Scientist: A binder has to pay for stripping water from a surface that mixes greasy side chains with charged and polar ones. How does that play out on this DUF4194 domain-containing protein from Gammaproteobacteria?

The target sequence is: MLTETIEQQLEKENMSLSEFQELLIRLLNYSILCRSESQIEQQLYDRYLRISSLVNEYLQMIDVRVFHEPRFEYIRLYPPSSQVPGMEEATQTAFSGSLRSRLSQQEVALILVLRLQYDKALREAQVDDQGYATESFEAISIAMKNIIGRTLPEKPGERRQLFNRCKKLRLIEYRNEDDVLKSESWLKIHPMIVSFVNDEALQALESPAEQSAARENPDLLEAISSSNDEAE

The starting minibinder is: GSEELRYLVGKFFGRGWMLDFLEQYFEDADNAEEVQRLIEQLRHKKLSDENLARLVDSWLHAESEEDFERFRELMEEVIGQ

Predicted starting complex, target first:
């Protein structure tokens, strides 16, 4: 019986069924765990490490794939693949799997700018030991206008909501909600933003042989390769 | 600029991925069936990076009902190419 097998494995790891259920429910609800985001996500990430085989097998039964990036200590779920031939699975994985609600036009615009600024930081070797890029809110505002042709919201509440959305998506970090209102304040862009865009689609455009070698860590390898070799 | 947007869209979003995102964005719209038909036609078309960037740029700047009508007209134009 599946339930008995799960309980036997949990007993071996000295883990309660409720702890297992909490981890599963949290993963299925949010599709992402980042160890650095909060104490609760740290505890859930460490719990995943203790029983990762069991979690992965359970989710595989409902065709949910687990991507674990140990270098940056995050876990992302990918929903069942598209059944449409020729369609990129990574597109569904990047947005539908990691986002439970639709992104607004302004949220997509900001994410595009953040991705581009991260790419620039990689090319200039200006990421820290954990892979974060530091940018000022002024630089983001300038890039929004120059690249997209949009301005950030003028109303403080709308601006806070926009950046907070990206923070909840684990794409950026900043100390205080009011920092988004101060042009000289800084934010950090998380290396996960590389994987937020469909990296499997980019690899599908390159070569089939390289895809099999890079599948376990496609996001990190793609970002590092882009910063070292690619001209913008 | 539009060249950076075209590069970013072509490199990071992929053609099918952008269409899936647009389909999801319009899921609750009054004209969802019409938009789904247009997106399906675009999926069967070999979109250039330029046309994909035009569609994304038009969508990103659409605010009024008239803007969204122009966006739909752009989809039809690209389909007809």
């Amino acid at each position: 019986m599946l339930t008995e097998t799960i309980e036997q494995q949990l007993e071996k790891e000295n883990m309660s069924l409720s702890e297992f259920q909490e981890l599963l429910i949290r993963l299925l609800n949010y599709s992402i765990l980042c160890r650095s985001e909060s104490q609760i996500e740290q505890q859930l990430y460490d719990r995943y490490l203790r029983i990762s085989s069991l979690v992965n097998e359970y989710l595989q039964m409902i065709d949910v794939r687990v991507f674990h990036e140990p270098r940056f200590e995050y876990i992302r779920l990918y929903p069942p693949s598209s059944q449409v031939p020729g369609m990129e699975e990574a597109t569904q994985t990047a947005f539908s799997g990691s986002l439970r609600s639709r992104l607004s036009q302004q949220e997509v615009a900001l994410i595009l700018v953040l991705r581009l600024q991260y790419d620039k930081a990689l090319r200039e070797a200006q990421v820290d030991d954990q892979g974060y890029a530091t940018e000022s809110f002024e630089a983001i505002s300038i890039a929004m206008k120059n690249i997209i042709g949009r301005t950030l919201p003028e109303k403080p509440g709308e601006r806070r909501q926009l950046f907070n959305r990206c923070k909840k998506l684990r794409l950026i970090e900043y100390r205080n909600e009011d920092d988004v209102l101060k042009s000289e304040s800084w934010l950090k862009i998380h290396p996960m933003i590389v994987s937020f865009v469909n990296d499997e689609a980019l690899q599908a455009l390159e070569s089939p042989a390289e895809q099999s070698a890079a599948r376990e860590n496609p996001d990190l390898l793609e970002a590092i390769s882009s910063s070292n070799d690619e001209a913008e | 600029g539009s060249e950076e947007l075209r590069y970013l869209v072509g490199k990071f979003f992929g053609r099918g991925w952008m269409l899936d995102f647009l389909e999801q964005y319009f899921e609750d719209a009054d004209n969802a069936e019409e938009v789904q038909r247009l997106i399906e036609q675009l999926r069967h078309k070999k979109l250039s990076d330029e046309n994909l960037a035009r569609l994304v740029d038009s969508w990103l700047h659409a605010e009024s009902e008239e803007d969204f009508e122009r966006f739909r007209e752009l989809m039809e134009e690209v389909i007809g190419q």

Colleague: The structures and binding effects here are inferred by computation, not observed. The helical binder lies against target helices bearing Gln105, Val108, Leu112 and Ile148, and loops bearing Arg102, Arg150 and Val197. The binder ends at residue 81, so every higher number belongs to the target. Each design is built on and compared with the best so far, the working design.

Scientist: Take Phe21 to Lys with Arg43 to Trp. Phe21, in helix 2, rests against target Leu103 and Val108, while Arg43, in helix 3, has no lasting contact. Is binding better or worse?

Colleague: Far worse, by prediction, so the starting design stays. No reliable binding arrangement emerges. Lysine probably puts a charge into a hydrophobic patch, though the tryptophan may contribute.

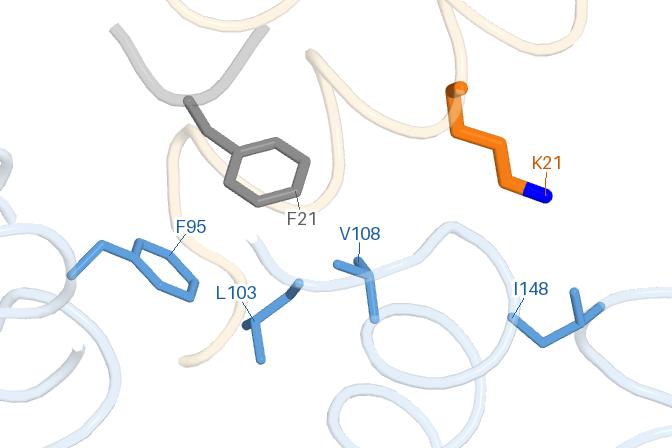
Phe21 to Lys overlaid near target Leu103 and Val108, with the old side chain gray, the new one orange and target residues blue. Dashes in these pictures mark polar contacts in a single prediction; some don't hold up in repeat predictions, and the text doesn't count them.

Scientist: In helix 2, Asp20 has no steady partner and Gln24 makes a backbone hydrogen bond with target Arg102. Would Asp20 to Phe with Gln24 to Trp destabilise the complex?

Colleague: Yes, it is likely destabilised, and both are dropped. The new contacts are uncertain, but two bulky aromatics may suit this polar edge poorly.

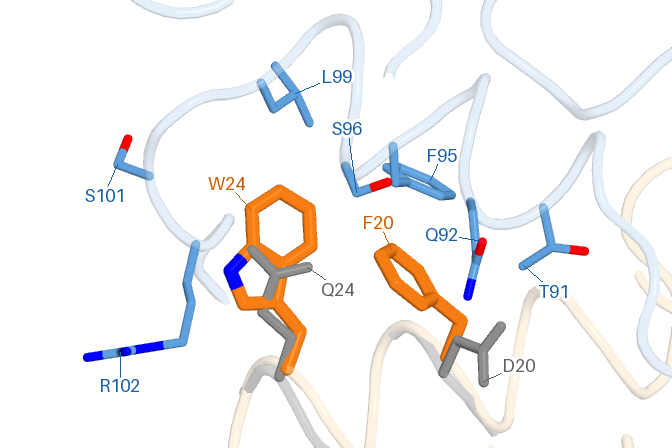
Gln24 to Trp and Asp20 to Phe overlaid near target Phe95, Leu99 and Arg102.

Scientist: Among the binder's loop residues, Asp28 forms a salt bridge with target Arg102 and Ala62 a backbone hydrogen bond with Gln105. True or false: Asp28 to Gln with Ala62 to Leu weakens binding.

Colleague: True, it is predicted to bind less well, so neither stays. Its placement is unresolved. Neutral glutamine cannot keep the salt bridge, and leucine might crowd its loop, so either could be responsible.

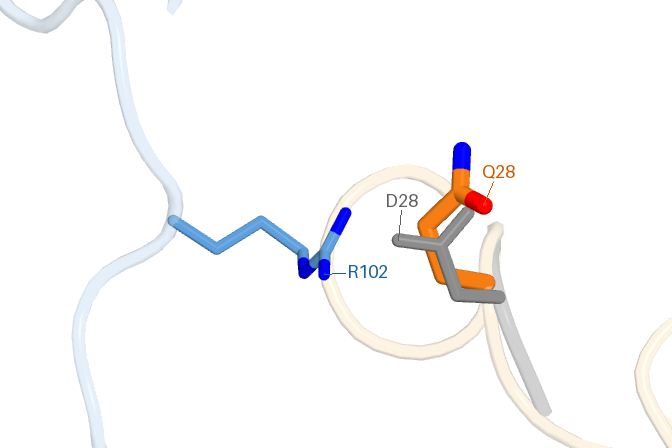
Asp28 to Gln overlaid beside target Arg102.

Scientist: Could Phe13 to Tyr with His61 to Asp tighten the hold? Phe13, in helix 1, touches target Leu112 and Val197. His61, in helix 4, lies against Ile148 and hydrogen-bonds to its backbone.

Colleague: No, the modelled hold is looser, with no dependable placement, and the pair is discarded. Tyrosine may bury an unpartnered hydroxyl, and aspartate brings charge beside a hydrophobic residue.

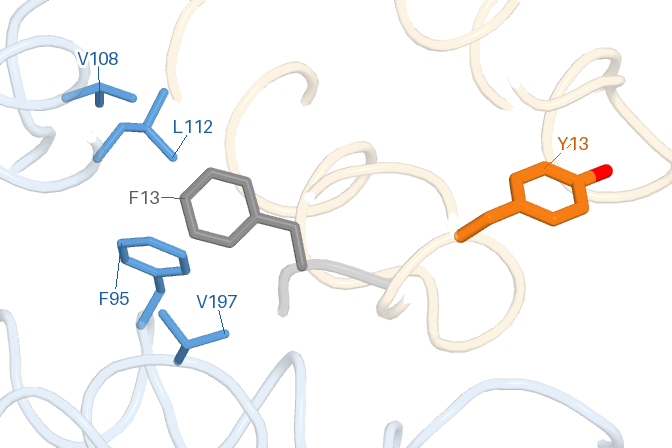
Phe13 to Tyr overlaid near target Val108, Leu112 and Val197.

Scientist: Suppose I'm considering ordering Arg15 to Gln with Glu40 to Leu, in helices 2 and 3. Neither original residue steadily touches the target. Better or worse?

Colleague: Better; predicted binding improves, and this becomes the working design. Neither new residue makes steady contact either, but the binder shifts and its Glu4 meets target Ile147. The contacts don't explain how the substitutions bring that about.

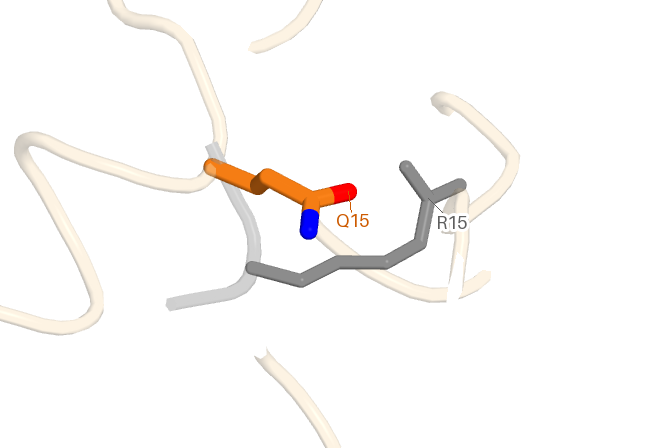
Arg15 to Gln, with no target residue near enough to draw.

Scientist: Would you expect Trp17 to Val with His61 to Gln to destabilise the complex? Trp17, in helix 2, covers target Phe196, Val197 and Asn198, and His61 still engages Ile148.

Colleague: No, the complex is predicted to be stabilised, and both carry forward. Val17 keeps only Val197, Gln61 keeps the hydrogen bond to Ile148's backbone, and binder Gln24 loses its bond to Arg102. Contacts alone don't explain the gain; perhaps valine fits more easily while glutamine preserves the useful polar link.

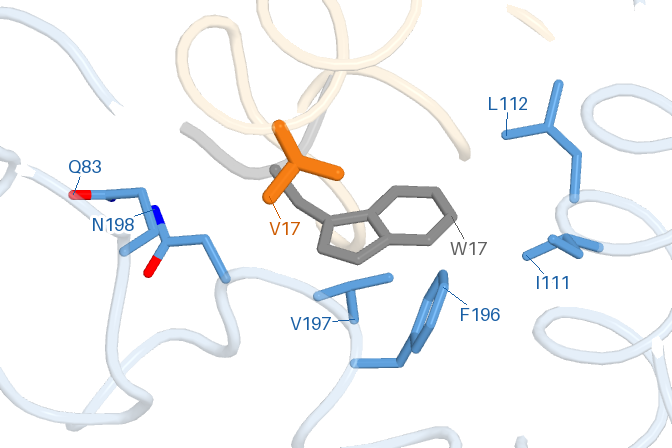
Trp17 to Val beside target Phe196, Val197 and Asn198.

Scientist: Met18, in helix 2, leans on target Leu112, and loop residue Glu63 grazes Arg150. True or false: with Met18 to Gln and Glu63 to Arg, the binder no longer binds as well.

Colleague: True, computed binding falls sharply, and neither is kept. There is no trustworthy arrangement to inspect. Glutamine may weaken hydrophobic packing, while arginine could repel target Arg150.

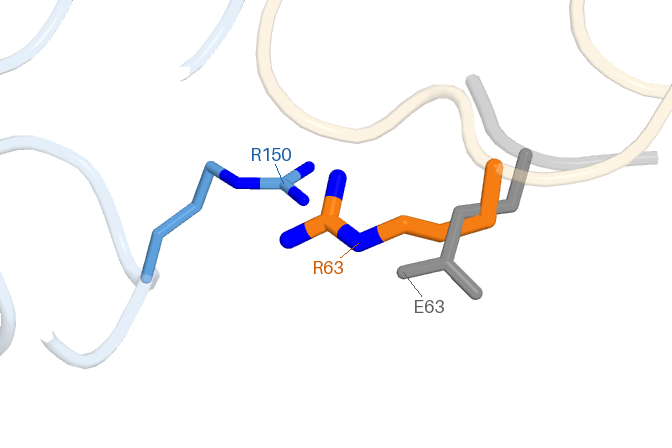
Glu63 to Arg overlaid beside target Arg150.

Scientist: Could Glu4 to Arg with Tyr25 to Ser give a tighter hold? Glu4, in helix 1, touches target Ile147. Tyr25, in helix 2, lies against Gln105 and hydrogen-bonds to it.

Colleague: No, a much looser hold is expected, so the working design stands. The new contacts are unclear. Serine is probably too short to replace the ring's packing, though the charge reversal may also cost something.

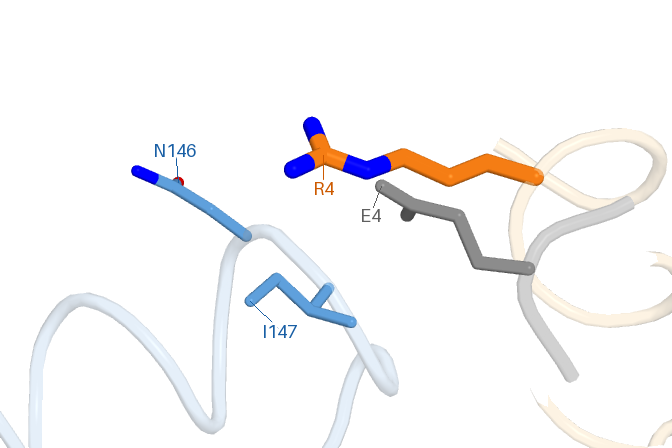
Glu4 to Arg near target Asn146 and Ile147.

Scientist: What about Phe12 to Val with Asp20 to Asn? Phe12, in helix 1, contacts target Arg115 and Asp119, while Asp20 still lacks a steady partner. Does binding improve or drop?

Colleague: It improves in the prediction, making this the working design. Val12 retains Arg115, Asn20 makes no lasting contact, and the binder moves so that Glu4 reaches target Leu116. A smaller side chain may let helix 1 settle better, but removing Asp20's charge could matter too.

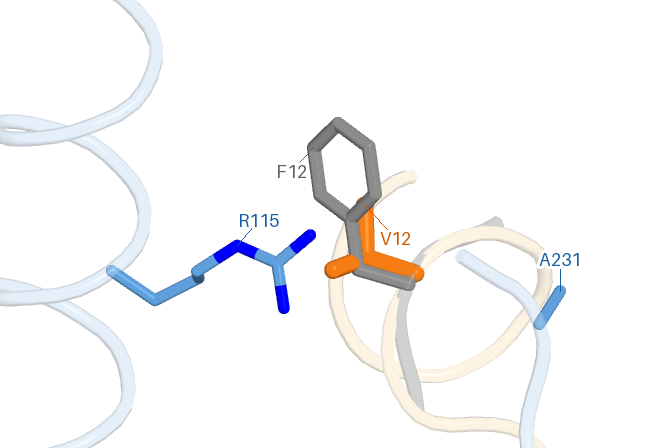
Phe12 to Val near target Arg115, with the earlier binder overlaid on the new arrangement.

Scientist: Glu4 now touches target Leu116 and Ile147, and its neighbour Leu5 only brushes Leu112, Ile147 and Ile148. Would Glu4 to Phe with Leu5 to Pro be destabilising?

Colleague: No, modelled stability stays about the same, and the pair isn't adopted. Phe4 keeps Ile147, and Pro5 has no steady contact. As the binder shifts, Val12 gains target Leu116, Phe13 trades Ile111 for Val108, and Gly14 forms a backbone hydrogen bond with Val197, while Leu8 loses Leu112. These changes may cancel, and proline is often tolerated near a helix's start.

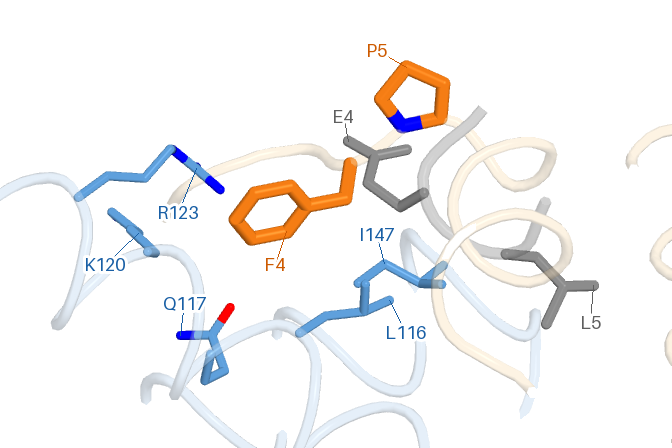
Glu4 to Phe and Leu5 to Pro near target Leu116 and Ile147, with the earlier binder overlaid.

Scientist: Phe13 sits among target Ile111, Leu112, Arg115 and Val197, whereas Ile39, in helix 3, has no regular target contact. True or false: Phe13 to Tyr with Ile39 to Ala binds less well.

Colleague: True, and the predicted loss is large, so both are left behind. No clear binding mode appears. Both designs containing Tyr13 lose ground, suggesting that the hydroxyl is unwelcome, but neither isolates it, and alanine could loosen the binder's own fold.

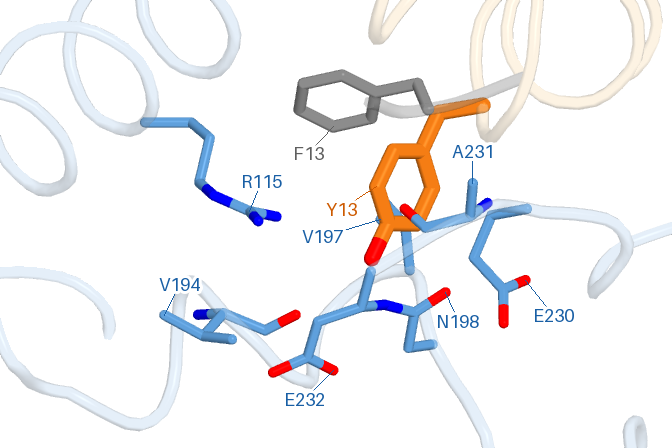
Phe13 to Tyr overlaid near target Arg115, Val197 and Asn198.

Scientist: Might Tyr25 to Leu with Phe68 to Ser strengthen the grip? Tyr25 lies along target Ser104 and Gln105, hydrogen-bonding to the latter. Phe68, in helix 5, just skims Gln105.

Colleague: No, the computed grip is far weaker, and neither is retained. Without a settled placement, I can only infer that leucine poorly replaces a flat ring, or that serine removes support inside the binder.

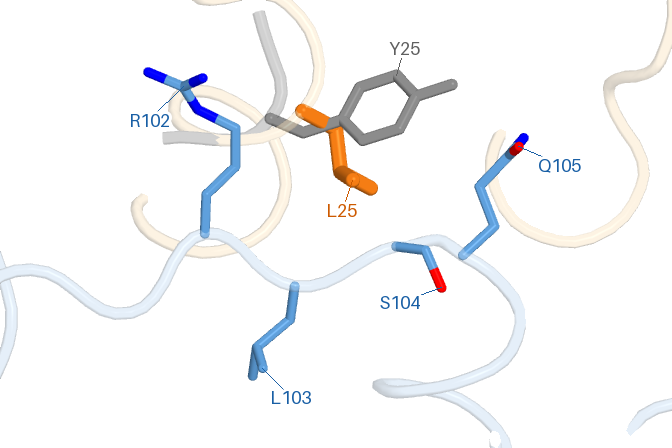
Tyr25 to Leu overlaid beside target Ser104 and Gln105.

Scientist: Would Arg43 to Leu with Asp57 to Ile be a better or worse design to order? Arg43 has no steady target partner, and Asp57, in helix 4, only glances off target Ile148.

Colleague: Worse; expected binding drops, and the working design stays. Neither new residue engages the target steadily. The binder shifts, bringing Leu5 onto Ile147 but taking Glu4 off Leu116 and Ile147, and Val12 off Arg115. The cost seems indirect, through the seating of helix 1.

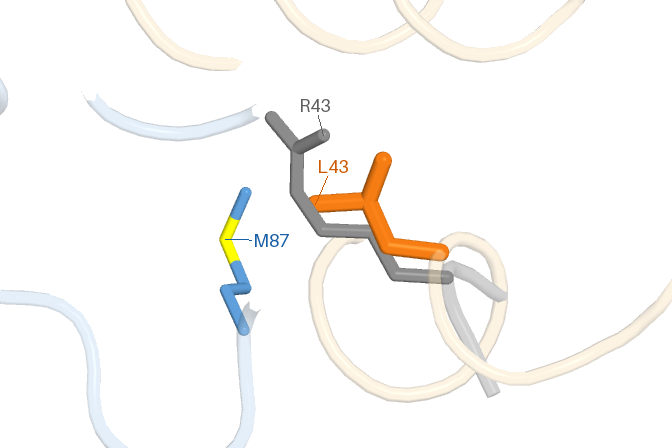
Arg43 to Leu near target Met87, with the earlier binder overlaid.

Scientist: Tyr25 contacts target Ser104 and Gln105. Trp59, in helix 4, presses against Gln105 and Val108, with a backbone hydrogen bond to Gln105. Would Tyr25 to Ala with Trp59 to His destabilise the complex?

Colleague: Yes, severe destabilisation is predicted, and both are rejected. The binder finds no convincing position. Shrinking both aromatics probably removes much of the packing around Gln105, though their shares can't be separated.

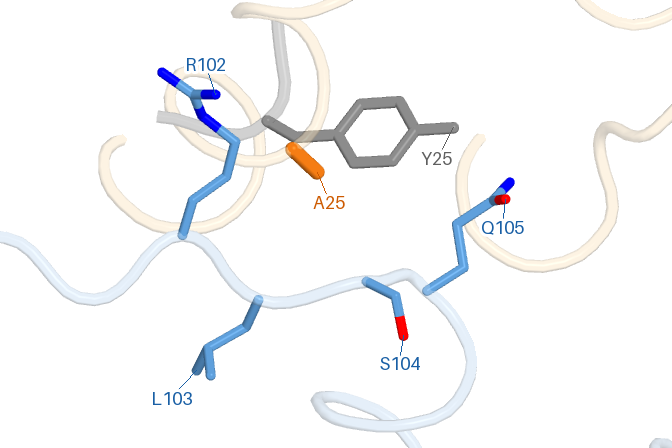
Tyr25 to Ala overlaid near target Arg102, Ser104 and Gln105.

Scientist: True or false: Asn20 to Asp with Tyr25 to Phe weakens binding. Asn20 has no lasting contact, while Tyr25 has that packing and its hydrogen bond to target Gln105.

Colleague: False; it is predicted to bind about as well, leaving the working design unchanged. The binder shifts, and Asp20 remains unpartnered. Phe25 still lies along Ser104 and Gln105, lacking the Gln105 hydrogen bond but making a backbone one with Arg102. Alongside the serine, leucine and alanine designs, this suggests that the ring matters more than its hydroxyl.

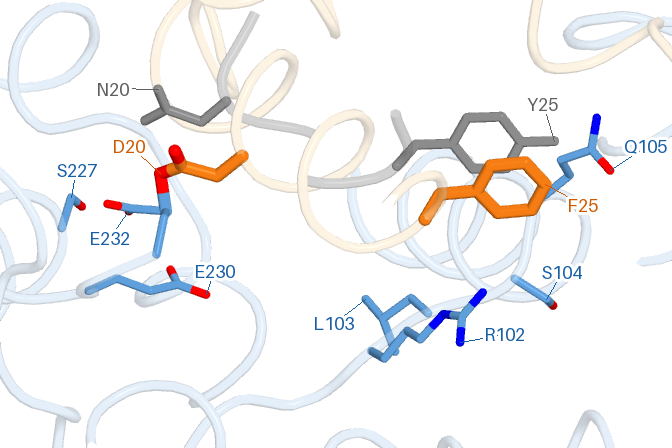
Tyr25 to Phe and Asn20 to Asp, with target Arg102, Ser104 and Gln105.

Scientist: Could Phe13 to His with Phe21 to Ala hold more tightly? Phe13 meets target Ile111, Leu112, Arg115 and Val197, and Phe21 covers Leu103 and Val108.

Colleague: No, the modelled hold is much looser, so neither goes forward. No reliable contacts can be assigned. Histidine is more polar and alanine much smaller, so both hydrophobic patches probably lose cover.

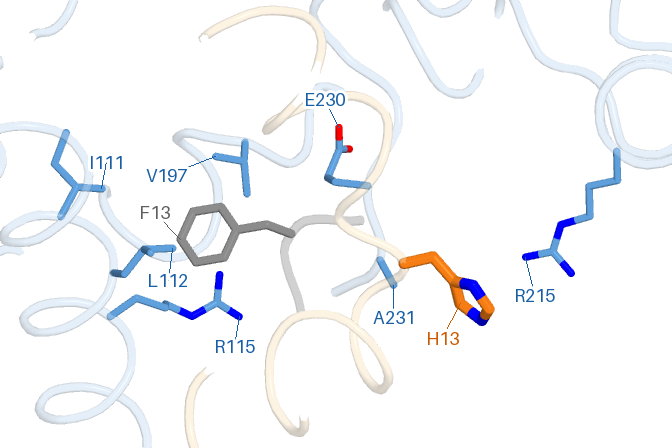
Phe13 to His overlaid near target Ile111, Leu112, Arg115 and Val197.

Scientist: Consider Leu8 to Met with Phe13 to Asn. Leu8, in helix 1, rests on target Leu112 and Leu116, next to Phe13's patch. Better or worse?

Colleague: Predicted binding is far worse, and the pair is set aside. Met8 keeps both partners and adds Ile147, but Asn13 retains only Val197. The binder shifts, with Met18 gaining Leu112, Phe21 gaining Val197 and Glu4 losing Leu116. Losing the ring's broad hydrophobic contact looks the likelier cause.

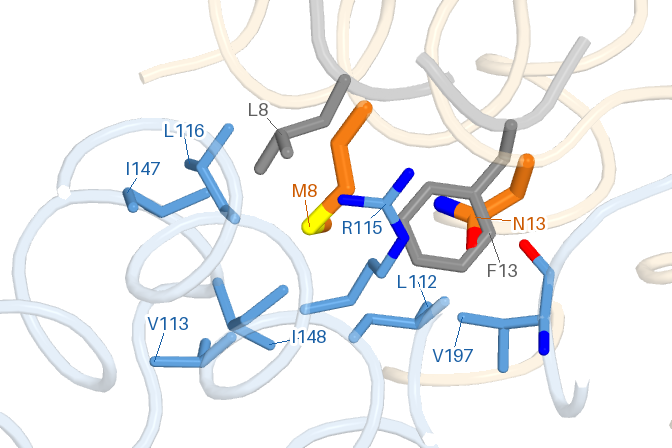
Phe13 to Asn and Leu8 to Met near target Leu112, Leu116, Ile147 and Val197.

Scientist: Which design comes out best overall?

Colleague: The one combining Phe12 to Val, Arg15 to Gln, Trp17 to Val, Asp20 to Asn, Glu40 to Leu and His61 to Gln. It is predicted to bind far better than the start, with a confidently modelled interface.

Its sequence is: GSEELRYLVGKVFGQGVMLNFLEQYFEDADNAEEVQRLILQLRHKKLSDENLARLVDSWLQAESEEDFERFRELMEEVIGQ

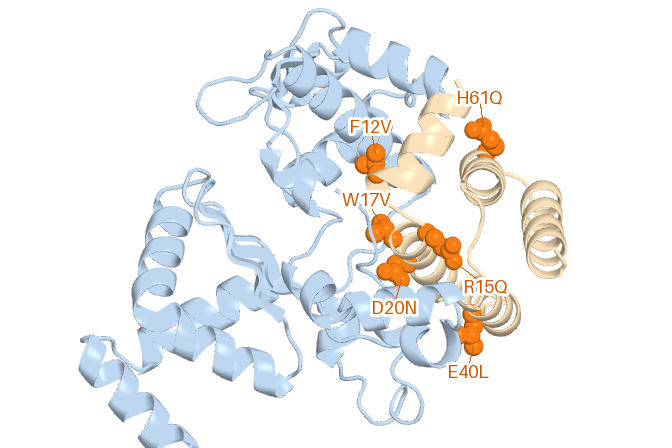
The whole final complex, with the target pale blue, the binder pale orange and side chains that differ from the start as orange spheres.

Scientist: So what does this target want from a binder?

Colleague: The predictions favor a hydrophobic centre, with binder Phe13 against target Ile111, Leu112 and Val197, Phe21 against Leu103 and Val108, and Leu8 against Leu112 and Leu116. Around target Gln105, they favor an aromatic ring at binder position 25, either tyrosine or phenylalanine, alongside Trp59 and Leu60. Compact valines suffice at positions 12 and 17.

At the rim, the favored design pairs acidic Asp28 and Glu63 with target Arg102 and Arg150, and offers neutral Gln61 to the backbone of Ile148. Because the substitutions come in pairs, each single-position preference remains an inference. Still, the predictions argue against adding polarity at 13 or 18, putting charged or tiny residues at 21, shrinking the aromatics at 25 and 59, or removing the negative charges that face the target's arginines.